Student: The target is a DUF2384 domain-containing protein from Bacteroidota: MADGLIQEIRDKWLQIIAFVEERFDKKPDLNAILFLIGVRELGELRDTPFSKEEKVHLMHIATCKILSYSGYYEHVGSDQNGWPAWENIIPLPNLGYLEQENLMRQHIVEYFEYEEIIQFH

The starting antibody Fv, numbered sequentially along each chain, is: VH: QVQLVQSGAEVKKPGASVKVSCKASGYTFTHYFINWMRQAPGQGLEWMGWINPESGSTTYADKFQGRVTFTLDTSISTAYMELSRLRSDDTAVYYCARSPIFGWDLRLDKWGQGTLVTVSS VL: DVVMTQSPLSLPVTLGQPASISCRSSQSLVSEFDTNFLHWYLQKPGQSPQLLIYLASNRAWGVPDRFSGSGSGTDFTLKISRVEAEDVGVYYCMQTAYLPLTFGQGTKLEIK

Here is the predicted structure of the unmutated complex.
């Protein structure tokens, strides 16, 4: 891929980081962004903090949503607790975390674009 | 409480196979990889690979490719590791451990108690 | 594969004295977010490994504050400010940045 496209994705990524930092008063890491996407996809207001296992579930929901753009997952309704349910369609690539981070960054940029969460410049 | 409980010690002859179980409890089984490690007597830890309980997808370290198979029984939250064509240098303690699938740092935060497999003539 | 190299491999320490263990990786483990995908485990005699430090510098739940981790990129250090008898065992660094996941050779900490 051309250097211009790589730089474009990186520039949009930095704008996402700034957007999240402004709203939450701290610089997010990848897991924080996935968690926030998961909460947005859940769409439910909560009075109580999410448990550790619920946070893992929300990050998984976020992963399914963003990787669905490439056909890895398909939304199939809600589970027994009313949370979004997803089906794996194409086997996930087997990645370490830095390799996973690269895959995720591109799809997160697409999420923010498709969902019109921010206006990129 | 999160637990990974492994099957008991095994004594095998060269050329045989061994199947070690790892029963998970206290968490959502499909949200975490099950990793397999081994440790020969007096030696360090060696990652053998993992299985994704959501999809059944596996990754095997090159050294074990062709001799190791990971399987699941999701109805009882149990993972299995089968090692075939055993050699005396396969004598080791075998461990299972969990790590989050995506959106996490893949840390091995819970380990089974280990299963000693002894291969001798 | 990412090669993880620990030193020393054997570490005798007098009770109450500090200890330091080095871990070096053949590839950088730092993300663009300055997060290092390097973890430390302690395997006490007769036990399975247990997580001590994750992401280079964060103590796992229940780990005493005499344990600290530092470093970035390719060079990492685990420090124990004052060694206690319960700290005996083998310490491993492990990287999760790339597959396959890889461990250092281990550092055996002993009293005396």
């Amino acid at each position: 891929m051309a250097d211009g496209l790589i730089q474009e994705i990186r520039d949009k990524w930095l704008q996402i980081i700034a957007f999240v930092e402004e709203r939450f008063d701290k610089k997010p890491d990848l897991n924080a962004i996935l968690f926030l996407i998961g909460v947005r996809e859940l769409g439910e207001l909560r009075d109580t903090p999410f448990s550790k296992e619920e946070k893992v579930h929300l990050m998984h929901i976020a992963t399914c949503k963003i990787l669905s753009y490439s056909g890895y997952y398909e939304h199939v309704g809600s589970d027994q607790n009313g949370w979004p349910a997803w089906e794996n369609i194409i086997p996930l690539p087997n990645l370490g975390y830095l390799e996973q981070e690269n895959l995720m960054r591109q799809h997160i940029v697409e999420y923010f674009e498709y969902e019109e969460i921010i206006q990129f410049h | 409480q999160v637990q990974l409980v492994q099957s008991g010690a095994e004594v095998k002859k060269p050329g045989a196979s061994v199947k070690v179980s790892c029963k998970a409890s206290g968490y959502t089984f499909t949200h975490y990889f099950i990793n397999w490690m081994r440790q020969a007597p007096g030696q360090g830890l060696e990652w053998m690979g993992w299985i994704n309980p959501e999809s059944g997808s596996t990754t095997y370290a090159d050294k074990f490719q062709g001799r190791v198979t990971f399987t699941l029984d999701t109805s009882i939250s149990t993972a299995y590791m089968e090692l075939s064509r055993l050699r005396s240098d396969d004598t080791a303690v075998y461990y299972c451990a969990r790590s989050p699938i995506f959106g996490w740092d893949l840390r091995l935060d819970k380990w089974g108690q280990g299963t000693l497999v002894t291969v001798s003539s | 594969d990412v090669v993880m190299t620990q030193s020393p491999l054997s570490l005798p320490v007098t009770l109450g004295q500090p200890a330091s263990i080095s871990c070096r990786s053949s590839q950088s483990l730092v993300s663009e977010f300055d997060t290092n995908f390097l973890h430390w485990y302690l395997q006490k005699p007769g036990q399975s490994p247990q997580l001590l430090i994750y992401l280079a510098s964060n103590r796992a739940w229940g780990v005493p504050d005499r344990f600290s981790g530092s470093g970035s990129g390719t060079d990492f250090t685990l420090k124990i400010s004052r060694v206690e008898a319960e700290d005996v065992g083998v310490y491993y660094c492990m990287q999760t940045a790339y597959l396959p996941l890889t461990f250092g050779q281990g550092t055996k900490l002993e009293i005396k």

Tutor: All structures and binding effects here are computed predictions, not laboratory measurements.

Student: Heavy W104 rests against target M59, and its backbone hydrogen-bonds to target N31. If we introduce heavy W104R, should we expect improvement?

Tutor: No, expect a large decline. No reliable pose emerges, perhaps because charged, flexible arginine cannot replace the ring's nonpolar packing.

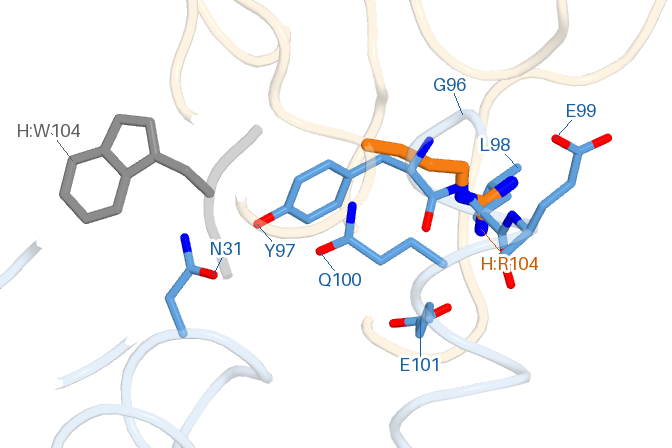
Heavy W104R overlaid on the parent pose near target N31 and Y97, with the old side chain gray, the new orange and target residues blue. The close-ups each come from a single predicted structure, whose polar contacts are dashed; only those that persist from model to model count as bonds in the text.

Student: Heavy I101 only grazes target Q100. What consequence does heavy I101Y have?

Tutor: Predicted binding becomes stronger. Tyrosine packs against target H60 and L92 and hydrogen-bonds to target Y73, so its longer reach probably helps. Heavy W50, S99 and P100 also engage target Y97, though some contacts with target V56 and N94 disappear. The mutation joins the parent sequence.

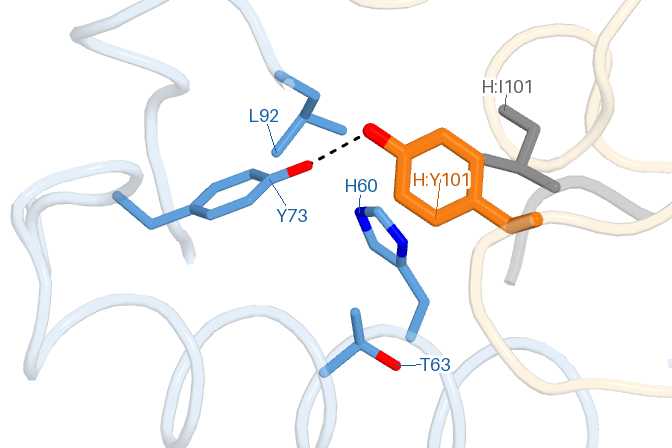
Heavy I101Y with target H60, Y73 and L92.

Student: Light E32 brushes target I6 and R10. Is light E32Y expected to increase affinity?

Tutor: No, a large decrease is expected. The complex becomes uncertain, which those faint contacts do not explain.

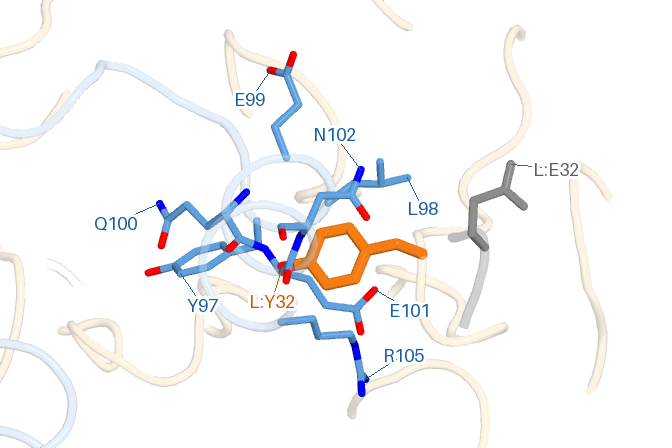
Light E32Y overlaid on the parent pose near target E101, N102 and R105.

Student: Light V30 has marginal contact with target L98. Should we expect light V30Y to help?

Tutor: No, expect a steep decline. Tyrosine adds no packing, and neighboring light S31 loses its contact with target L98. The extra bulk may disturb CDR-L1.

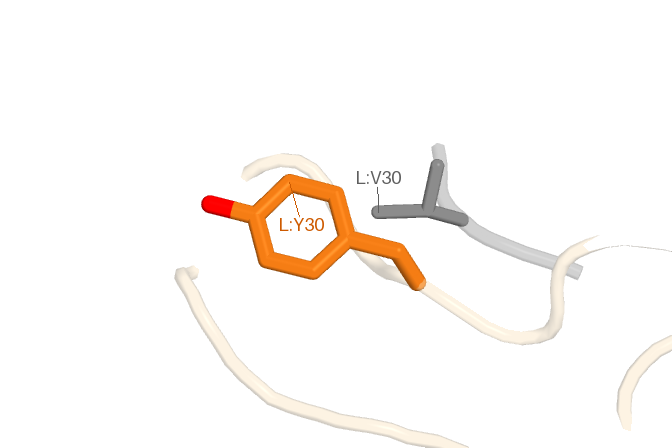
Light V30Y, with no target residue close enough to draw.

Student: Heavy T59 hydrogen-bonds to target N94. What does heavy T59R do to binding?

Tutor: Predicted binding is essentially unchanged. Arginine lies against target N94 while heavy W50 and S57 take over the hydrogen bonding, apparently an even trade. The parent sequence keeps threonine.

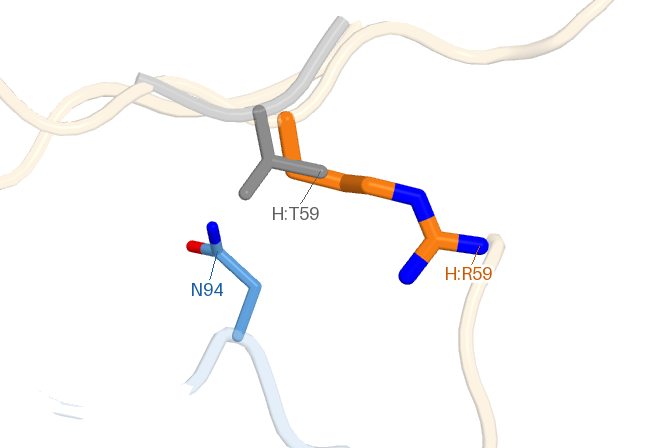
Heavy T59R beside target N94.

Student: Heavy F102 nestles among target L67, L92, P93, Q100, L103 and M104. Heavy D105 grazes target N31, and light L99 covers target N94, L95 and G96. Is heavy F102H + heavy D105E + light L99D expected to raise affinity?

Tutor: No, a large drop is expected. Histidine makes only faint contacts and aspartate none that persist. Glutamate hydrogen-bonds to target N31 but approaches the similarly charged target D29. The backbone bonds from light T96 and A97 to target Y97 also vanish. Lost hydrophobic packing and charge repulsion may both contribute.

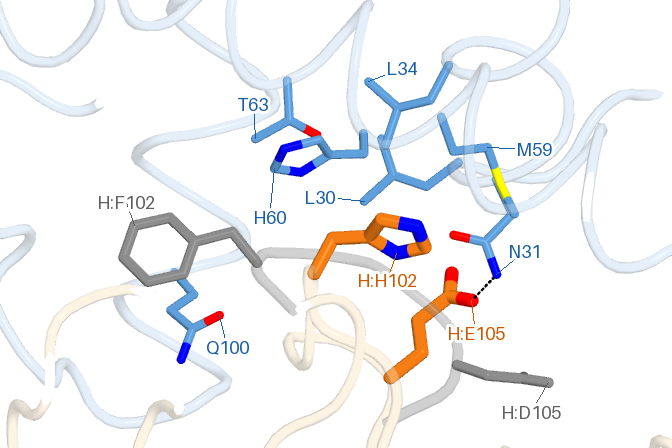
Heavy F102H + heavy D105E with target N31, H60, T63 and Q100.

Student: If we introduce heavy F102R alone into that same pocket, should the binder improve?

Tutor: No, expect a severe decline, with no dependable pose. A pocket lined largely by leucines and methionine probably offers little to offset burying a charge.

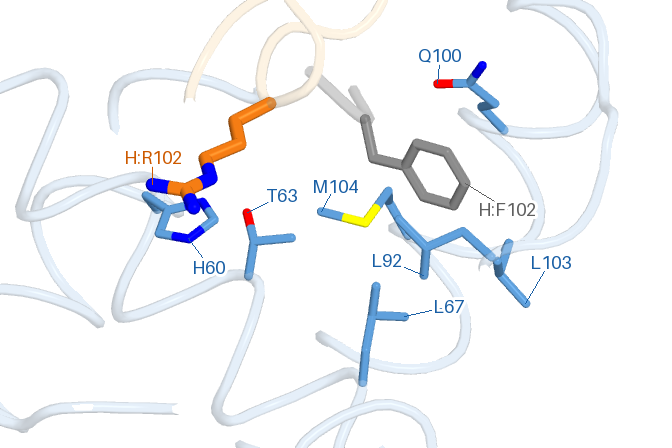
Heavy F102R overlaid on the parent pose among target L67, L92, L103 and M104.

Student: Heavy Y27 and Y32 skim target E53 and V56, respectively. Light S31 touches target L98 and hydrogen-bonds to target E101. What follows from heavy Y27H + heavy Y32W + light S31K?

Tutor: Predicted binding becomes much weaker, and the binder's placement is uncertain. Lysine might complement glutamate's charge yet be too long for serine's site, but this step cannot separate the mutations.

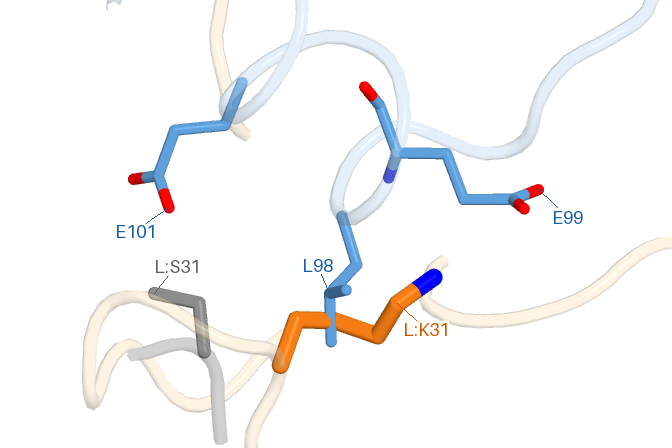
Light S31K overlaid on the parent pose near target L98, E99 and E101.

Student: Heavy H31 lies against target V56, H57 and H60. Light T96 meets target Y97 through packing and a backbone hydrogen bond. Is heavy H31Y + light T96I expected to increase affinity?

Tutor: Yes, an increase is expected, and both enter the parent sequence. They keep the same partners, although heavy Y101 loses target H60 and Y73, and heavy F102 loses target L67. A larger ring and a more hydrophobic side chain may pack better, but neither earns the credit alone.

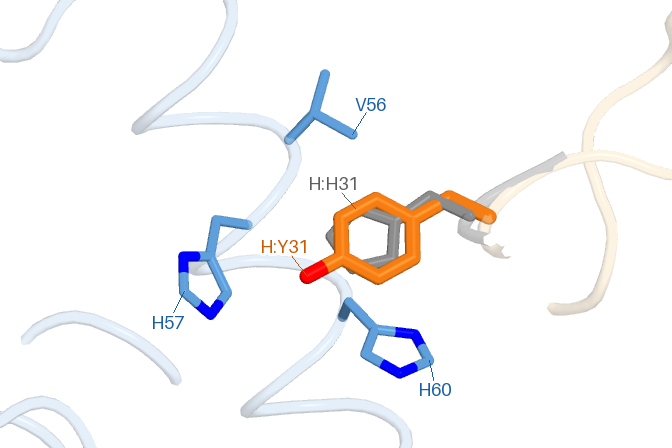
Heavy H31Y with target V56, H57 and H60.

Student: Heavy Y101 now rests on target L92, and heavy R107 has no lasting target contact. Light E32 packs against target I6, with a backbone hydrogen bond to target R10. Should we expect improvement from heavy Y101I + heavy R107K + light E32Y?

Tutor: Yes, improvement is expected, and all are carried forward. Isoleucine only brushes target L92 and Q100, lysine stays unengaged, and tyrosine preserves glutamate's contacts. The benefit may be indirect: heavy S99 gains packing with target Y97, light F33 reaches target I6, and heavy W104 forms a backbone bond to target N31. Light E32Y alone fares badly in an earlier parent sequence, so its effect seems to depend on context.

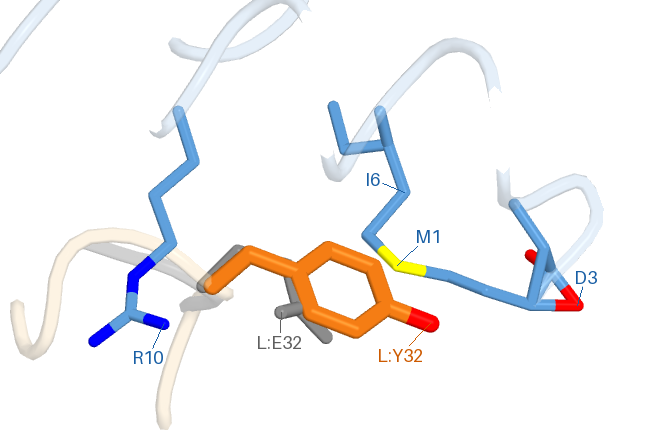
Light E32Y with target D3, I6 and R10.

Student: Heavy Y31 contacts target V56 and H60, while light D34 grazes target R10. What consequence does heavy Y31F + light D34G have?

Tutor: Modelled binding becomes far weaker. Phenylalanine retains the packing and adds target H57, but glycine makes no stable contact. Light F33 loses target I6 and I9, and heavy S99 loses packing with target Y97. Glycine may loosen CDR-L1, though the missing tyrosine hydroxyl could also matter.

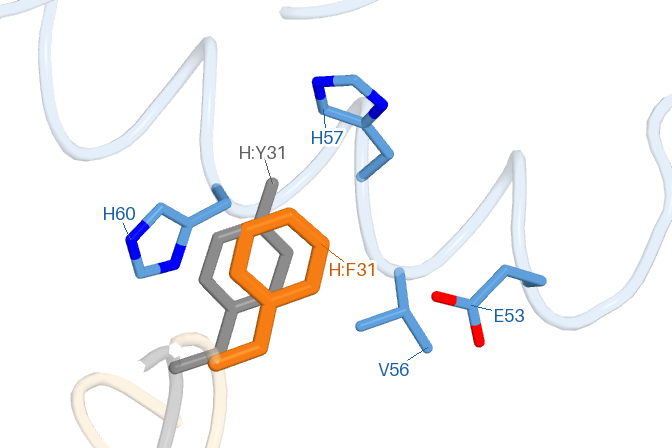
Heavy Y31F with target V56, H57 and H60.

Student: Heavy F33 leans on target Y97, heavy F102 fills its hydrophobic pocket, and light A97 bonds backbone to backbone with target Y97 and L98. Is heavy F33M + heavy F102V + light A97L expected to raise affinity?

Tutor: No, a large decrease is expected, without a trustworthy pose. Removing the rings could leave gaps, and leucine could crowd the backbone pairing.

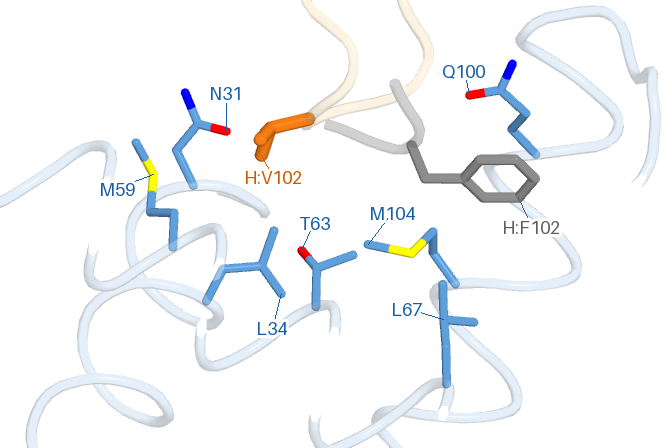
Heavy F102V overlaid on the parent pose near target L67, Q100 and M104.

Student: Heavy S99 hydrogen-bonds to target Y97, as light S31 does to target E101. If we introduce heavy S99V + light S31H, should the binder improve?

Tutor: No, expect a sharp decline. No convincing complex forms in the prediction. Both mutations replace a small hydrogen-bonding side chain with something bulkier, and either site may lack room.

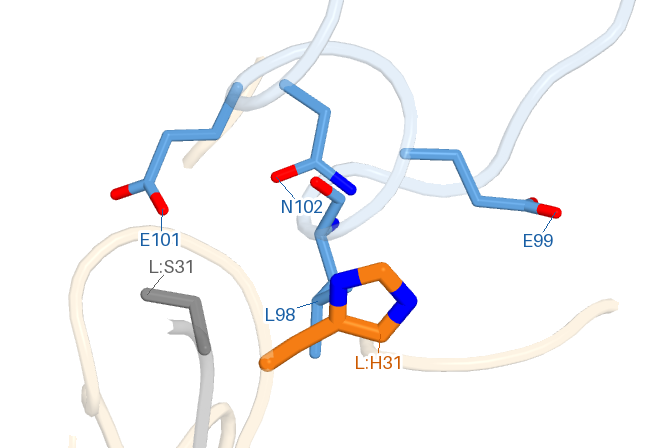
Light S31H overlaid on the parent pose near target L98 and E101.

Student: Heavy Y32 has no persistent target contact, heavy D105 skims target N31, and light S31 still holds target L98 and E101. What does heavy Y32M + heavy D105S + light S31Y do?

Tutor: Predicted binding becomes much weaker, and the pose is unresolved. Every variant replacing light S31 fares badly, suggesting that serine fits closely, but each carries other mutations too.

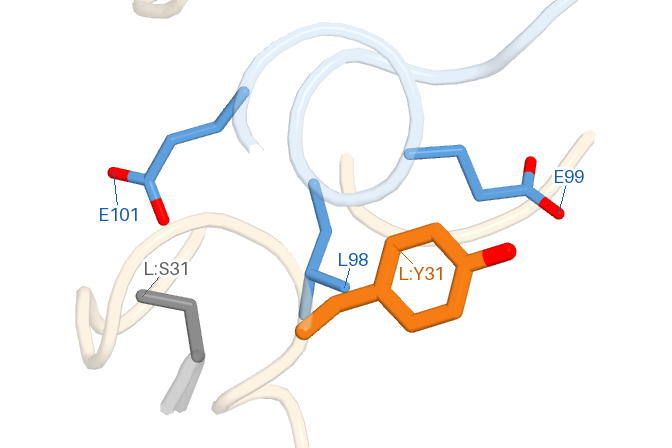
Light S31Y overlaid on the parent pose near target L98, E99 and E101.

Student: Heavy Y31 contacts target V56 and H60, light Y32 meets target I6 and R10, and light F37 covers target Y97, L98 and E101. Is heavy Y31L + light Y32V + light F37Y expected to increase affinity?

Tutor: No, a decrease is expected. Leucine keeps the same partners, and light Y37 adds a hydrogen bond to target E101. However, valine makes only glancing contacts, and light F33 loses target I6 and I9. That lost packing may outweigh the gains.

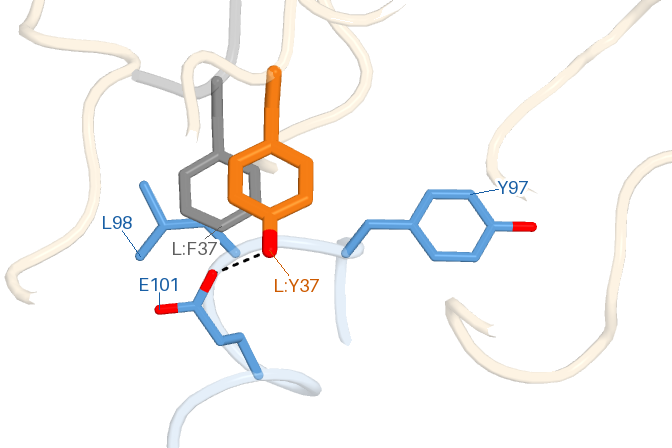
Light F37Y with target Y97, L98 and E101.

Student: Which design ranks best overall?

Tutor: The one carrying heavy H31Y + heavy R107K + light E32Y + light T96I, predicted to bind far better than the start: VH: QVQLVQSGAEVKKPGASVKVSCKASGYTFTYYFINWMRQAPGQGLEWMGWINPESGSTTYADKFQGRVTFTLDTSISTAYMELSRLRSDDTAVYYCARSPIFGWDLKLDKWGQGTLVTVSS VL: DVVMTQSPLSLPVTLGQPASISCRSSQSLVSYFDTNFLHWYLQKPGQSPQLLIYLASNRAWGVPDRFSGSGSGTDFTLKISRVEAEDVGVYYCMQIAYLPLTFGQGTKLEIK

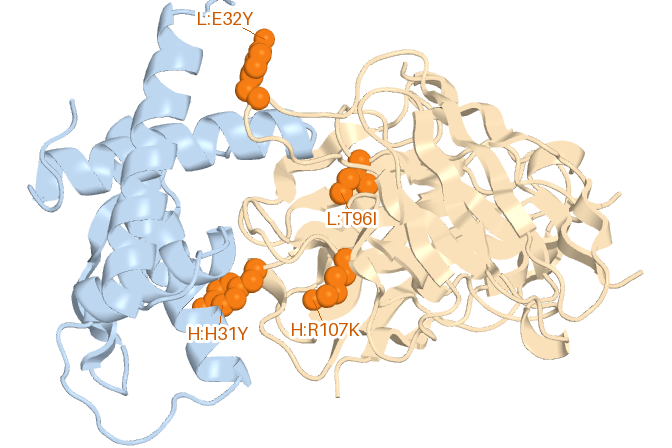
The final complex, with the target pale blue, the binder pale orange and side chains differing from the start as orange spheres.

Student: What does this target want from a binder?

Tutor: The predictions favor phenylalanine at heavy 102, filling the pocket around target L67, L92, L103 and M104, and tryptophan at heavy 104 beside target N31. Around target Y97 and L98, they favor aromatic packing from heavy F33, heavy W50 and light F37, plus backbone bonds from light I96 and A97. Small serines at heavy 99 and light 31 supply hydrogen bonds. Rings at light 32 and 33 cover the helix bearing target I6, while heavy Y31 covers target V56 and H60.

They disfavor arginine at heavy 102 or 104 and a bulky ring at light 30. Less certainly, since those mutations come in combinations, they argue against enlarging the serines, shrinking heavy F102, charging light 99 or putting glycine at light 34.